A minibinder for an ArsR/SmtB family transcription factor

The binder covers a mostly helical surface on an ArsR/SmtB family transcription factor from Lactobacillales. Leucines, a valine and a phenylalanine make part of this surface hydrophobic, while histidines and other polar or charged residues supply much of the rest.

Target sequence: MSQDNKLIDDDRLLQKVQKIFHILSNETRLRIILSLDEQEMNVRQLEEAVGLSQSAISHQLAILRECDLVNSEKIGKTRVYRLSDDHVRGMIDTLVIHSQEQDQQE

Starting binder sequence: SSPAERAKEIVKKIKDPEIYRLAKKILRLAMDMAREAASGEGDDEDDDGDSVNPEIILFLAYTLIKYLYDIAERRLREEEEEN

Predicted structure:
Amino acid sequence: MSQDNKLIDDDRLLQKVQKIFHILSNETRLRIILSLDEQEMNVRQLEEAVGLSQSAISHQLAILRECDLVNSEKIGKTRVYRLSDDHVRGMIDTLVIHSQEQDQQE
Amino acid sequence: SSPAERAKEIVKKIKDPEIYRLAKKILRLAMDMAREAASGEGDDEDDDGDSVNPEIILFLAYTLIKYLYDIAERRLREEEEEN
Repeated sequence: MSQDNKLIDDDRLLQKVQKIFHILSNETRLRIILSLDEQEMNVRQLEEAVGLSQSAISHQLAILRECDLVNSEKIGKTRVYRLSDDHVRGMIDTLVIHSQEQDQQE
Repeated sequence: SSPAERAKEIVKKIKDPEIYRLAKKILRLAMDMAREAASGEGDDEDDDGDSVNPEIILFLAYTLIKYLYDIAERRLREEEEEN
């Protein structure tokens, strides 16, 4: 039935992994993603969580939206951001769990 | 030990052949990406303050490979319990 889907996918899968690793290897983008894993946030909440200016946060959010890692929705006058789907959330949750297992709490 | 060394050790323990092959490819990819980022050959610079961190790349790879190993071990345990 779907043998073609499996055979196509080493290169395509690895290209997706490479893109994800590249995007998440930036410390600011990683901190934003981790914050959104905890809850939806607007830019002001992200400024407080990450400790950067609104313009820096907005720039990184634009990159994350282009890569389909976050979505946004306007609620009233405020734009609220979230992880784009359950697959992204699952990946991030796995990173958090394994990070805590490796952490020696120094 | 470094995330790269930990990942290498985990890959060696993977007994599921398809998961083993995928984990090897992911590790090679991550090590190539980390080496390129550490060399400073800066065609992956998007912004002045947002450089690619090779240590984060290796940590992400280690985490994904650990997840794949856990899947492979769970499948093996389930087969042993049926026998």

The 83-residue binder lays its second helix along the target from D10 to H22. Its third helix meets target F21, S25, L95 and H98, and the acidic loop between these helices reaches target N26 and H59. All structures here are modeled, and every binding outcome is a prediction rather than a measurement. Each candidate is made from, and compared with, the best design so far, called the template.

The first candidate changes D to L at position 46, and predicted binding is unchanged. Neither side chain makes lasting contact with the target from this loop position, which probably explains the indifference to charge. The starting design remains the template.

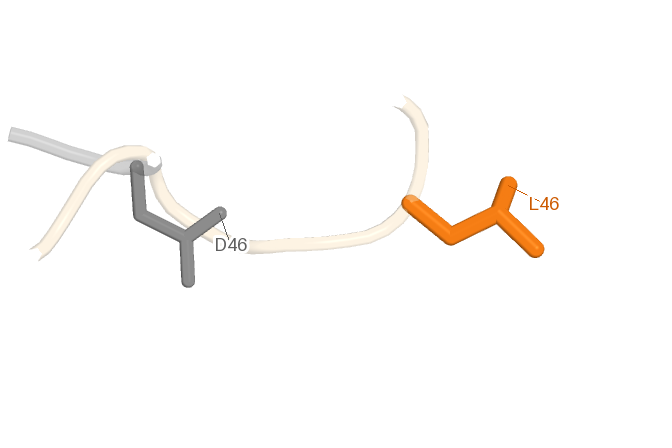
D to L at position 46, with the old side chain gray, the new one orange and no target residue near enough to appear in blue. Only one of the repeated predictions is pictured each time, with dashes for its possible hydrogen bonds; some don't hold up in repeat predictions, and the text doesn't count them.

Changing G to D at position 49 and F to L at position 59 is predicted to boost binding. The glycine only grazes target N26, whereas the aspartate hydrogen bonds to target H59 and Q60 and makes a backbone hydrogen bond with R29. Binder D48 takes over from D50 in bonding to target N26. In the third helix, the phenylalanine rests against target S99, while the leucine also meets L95 and H98. Either the polar network or the broader packing could supply the gain, and both mutations enter the template.

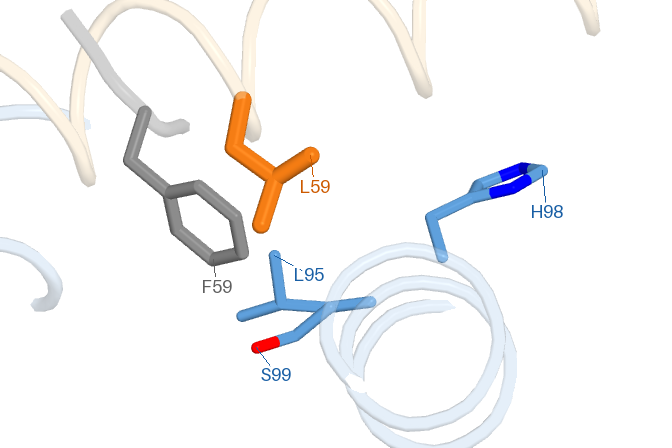
F to L at position 59, with target L95, H98 and S99.

A candidate with L to V at both positions 59 and 60 is predicted to bind much more weakly. Binder V59 no longer reaches target S99, although V60 still meets F21, L24 and L95. Binder D48 and D49 also lose their backbone hydrogen bonds to the target. Valine is shorter than leucine and less suited to a helix, so looser packing is a plausible cause. The template keeps both leucines.

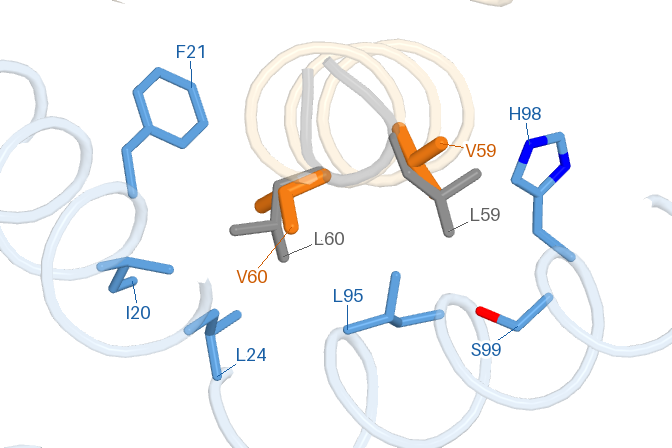
L to V at positions 59 and 60, with target F21, L24, L95, H98 and S99.

With S to N at position 51, predicted binding stays about the same. Both residues make a backbone hydrogen bond with target N26, an interaction that apparently does not require the serine side chain. The mutation is not retained.

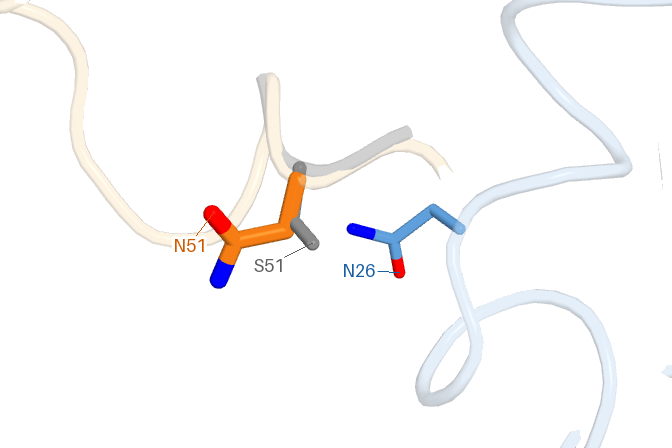
S to N at position 51, beside target N26.

The next candidate combines R to V at position 21 with K to P at position 66, and the predicted effect is negative. Valine gives up the arginine's salt bridge to target D10, and proline loses the lysine's faint contact with target H98. Proline also lacks the amide hydrogen that a helix uses, so it may distort the third helix. The two effects cannot be separated, and neither mutation is kept.

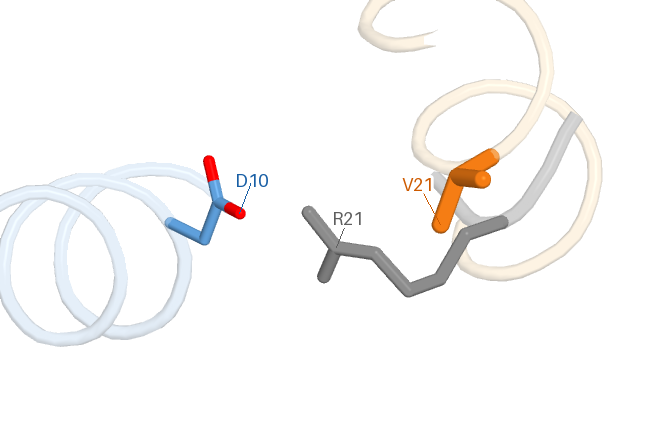
R to V at position 21, near target D10.

Changing K to M at position 25 has a neutral predicted effect. The salt bridge to target D10 disappears, but methionine lies against D10 and preserves the contact with target L14. This packing may compensate for the lost charge pair. The template retains lysine.

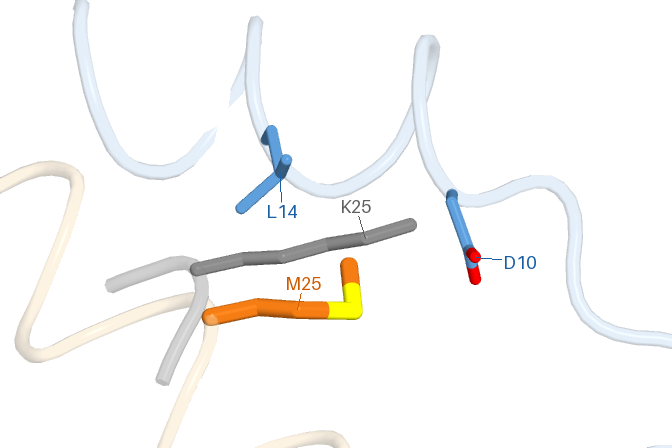
K to M at position 25, with target D10 and L14.

Predicted binding is improved by V to E at position 52. Valine only brushes target H22 and S25, while the longer glutamate settles against H22 and hydrogen bonds to it. A carboxylate is a good partner for histidine, and this pairing probably accounts for the gain, which comes even though binder R21 loses its salt bridge to target D10. E52 joins the template.

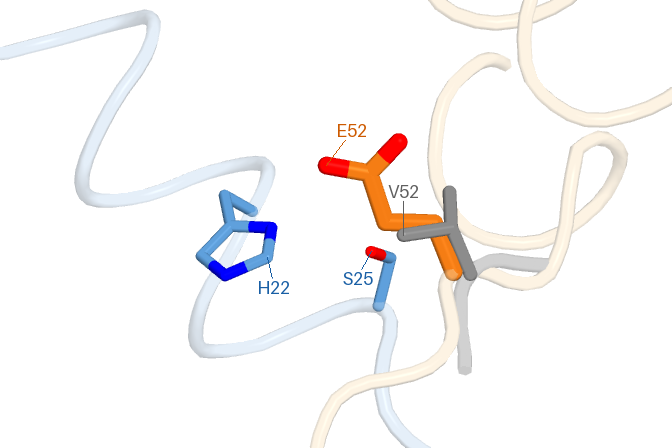
V to E at position 52, with target H22 and S25.

Together, N to Q at position 53 and A to L at position 61 are predicted to diminish binding. Glutamine preserves the asparagine's hydrogen bonds to target S25 and E27. Leucine, despite its size, makes less contact with target F21 than alanine does. Binder I26 also loses F21, and binder D49 loses its bonds to target R29 and H59. The added bulk may shift the binder, although neither mutation is tested alone. Both are discarded.

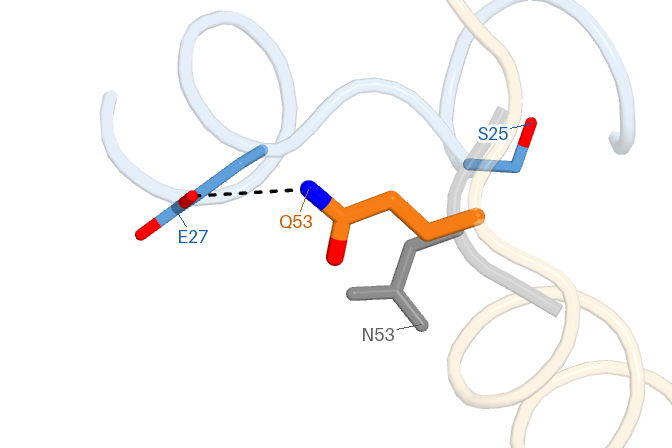
N to Q at position 53, with target S25 and E27.

For D to E at position 50 with S to P at position 51, predicted binding is reduced. The aspartate lightly touches target H22 and N26, but the glutamate sits near target E27, where like charges may repel. Proline loses the backbone hydrogen bond with target N26 that both serine and asparagine allow, and binder D49 loses its bonds to target R29 and H59. These changes suggest a poorly seated loop, and the template stands.

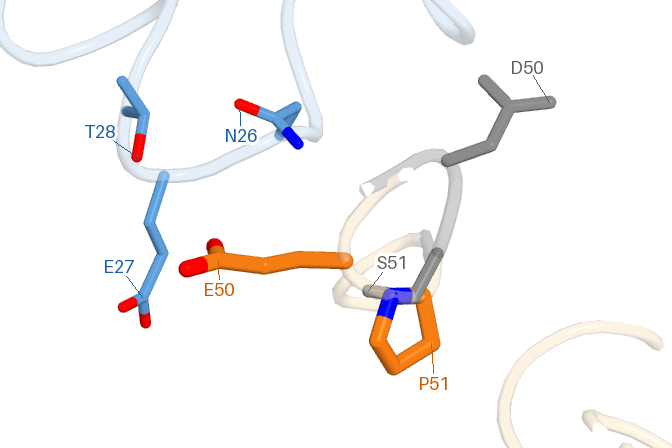
D to E at position 50 and S to P at position 51, with target N26, E27 and T28.

Changing L to Y at position 64 leaves predicted binding essentially unchanged. Leucine nestles against target V17 and F21, whereas tyrosine only skims L13 and V17. The salt bridge from binder R21 to target D10 returns, but the contacts do not clearly explain why the lost packing costs so little. Leucine stays.

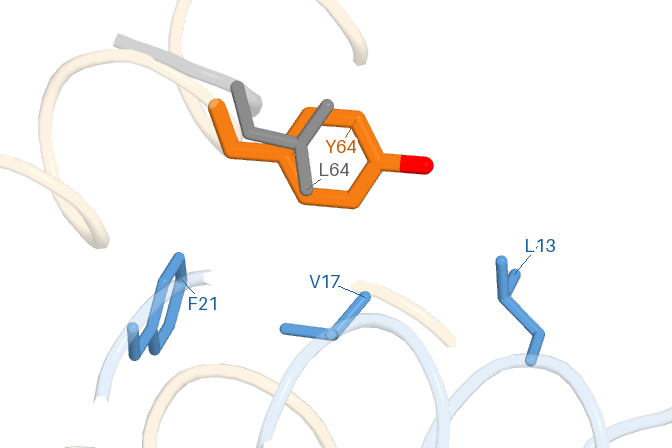
L to Y at position 64, with target L13, V17 and F21.

A candidate carrying I to F at position 56 and A to G at position 61 is predicted to bind far more weakly. Phenylalanine covers target S25 and L30, as isoleucine does, but binder N53 loses its hydrogen bond to target E27. Glycine removes the methyl group that rests on target F21 and may also make the helix less stable. Neither mutation is carried forward.

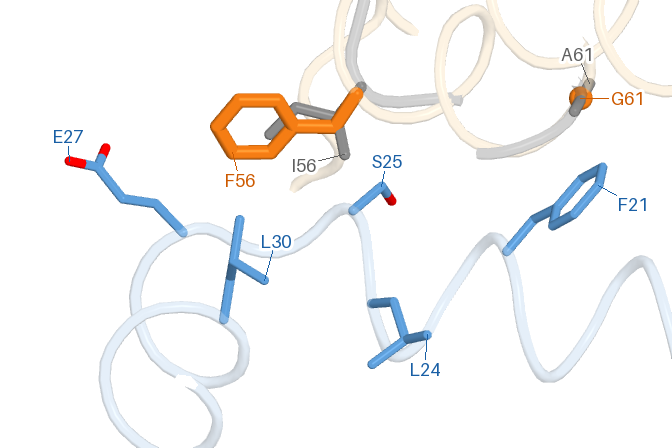
I to F at position 56 and A to G at position 61, with target F21, L24, S25, E27 and L30.

On its own, I to F at position 56 is predicted to diminish binding. The ring contacts target E27 as well as S25 and L30, and binder N53 again loses its bond to E27, which suggests crowding. Because the penalty is smaller than that of the preceding pair, glycine at position 61 probably adds a cost of its own. The template keeps isoleucine.

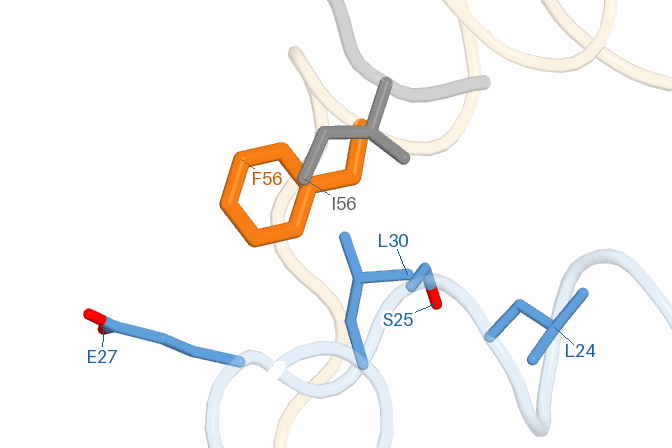
I to F at position 56, with target L24, S25, E27 and L30.

When I to W at position 26 accompanies A to S at position 30, the predicted effect is strongly negative. Both original residues lie against target F21. Tryptophan spreads across target L14, V17, Q18 and F21, while serine scarcely reaches F21. Nearby, binder L22 loses target L13, binder L29 loses target V17, and binder K25 loses its salt bridge to D10. The large ring may gain its contacts at its neighbors' expense, and a polar serine may suit this hydrophobic patch poorly. Both mutations are dropped.

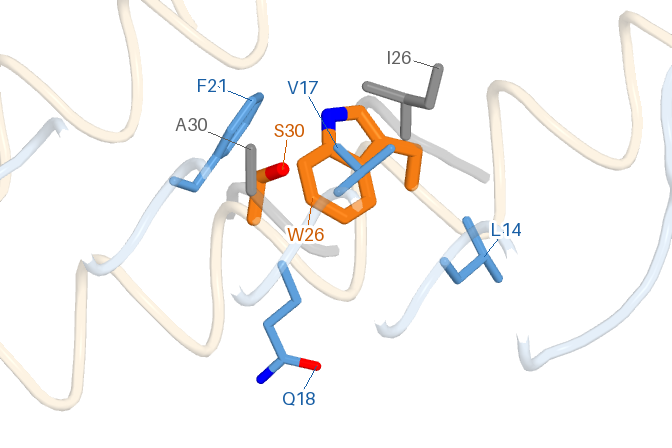
I to W at position 26 and A to S at position 30, with target L14, V17, Q18 and F21.

With K to Y at position 66 and Y to M at position 67, the candidate is predicted to bind more tightly. Position 66 still meets target H98, now offering an aromatic ring to the histidine. At position 67, tyrosine has no consistent partner on the target, but the flexible methionine reaches M91. The salt bridge from binder R21 to target D10 also returns. Extended nonpolar packing is a likely explanation, though neither mutation can take sole credit. Both enter the template.

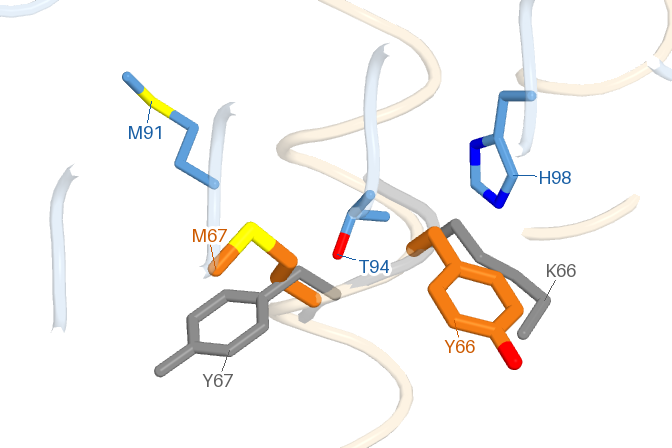
K to Y at position 66 and Y to M at position 67, with target M91, T94 and H98.

Predicted binding is unchanged by D to A at position 46 with S to R at position 51. Position 46 again has no stable target contact, and arginine maintains the backbone hydrogen bond with target N26. This fits the inference that the backbone matters most at position 51. The template is left as it is.

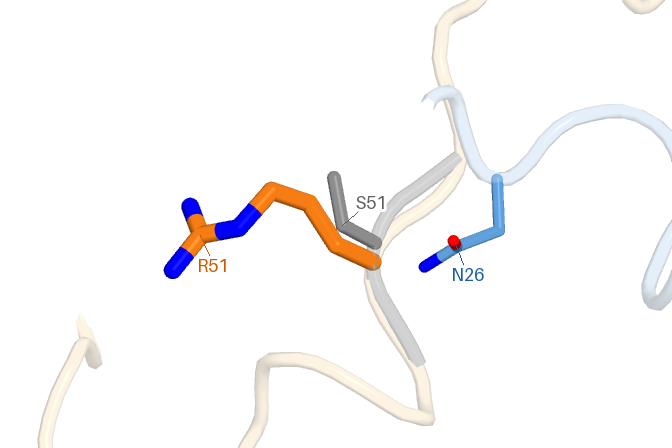
S to R at position 51, beside target N26.

Changing Y to L at position 62 and Y to W at position 66 is predicted to make little difference. Both positions keep their contact with target H98, and tryptophan adds target T94 without evident benefit to the pair. This patch appears to accept several bulky side chains. Neither mutation is adopted.

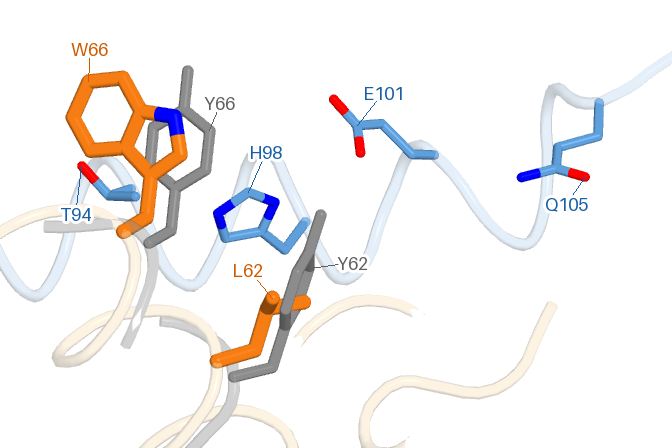
Y to L at position 62 and Y to W at position 66, with target T94, H98, E101 and Q105.

The best design overall carries D49, E52, L59, Y66 and M67. It is predicted to bind far more tightly than the starting design, and its interface is modeled with confidence.

Final binder sequence: SSPAERAKEIVKKIKDPEIYRLAKKILRLAMDMAREAASGEGDDEDDDDDSENPEIILLLAYTLIYMLYDIAERRLREEEEEN

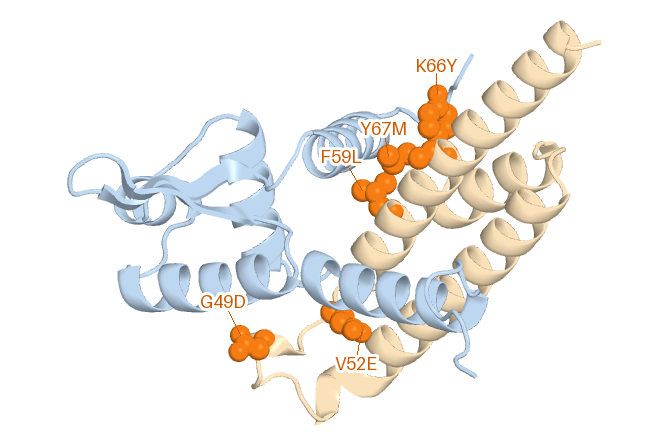
The final complex, with the target pale blue, the binder pale orange and the side chains that differ from the start as orange spheres.

Against this target, the predictions favor a closely fitted hydrophobic center. Binder I26, A30, M33, L60, A61 and L64 surround target F21, with small alanines at positions 30 and 61 and medium-sized nonpolar residues at the others. Along the third helix, they favor I56 against target S25 and L30, L59 against L95, an aromatic residue at position 66 against H98, and M67 against M91. In the loop they favor polar partners: D49 for target R29, H59 and Q60, E52 for target H22, and backbone hydrogen bonds from positions 51 and 53 to target N26 and S25.

Binder positions 25, 46 and 64 tolerate the substitutions tried, as does position 51 when its backbone bond survives. The predictions disfavor phenylalanine at position 56. On the less direct evidence of paired mutations, they also disfavor added bulk, polarity or glycine around target F21, valines at positions 59 and 60, proline at position 51 or 66, and an acidic side chain close to target E27.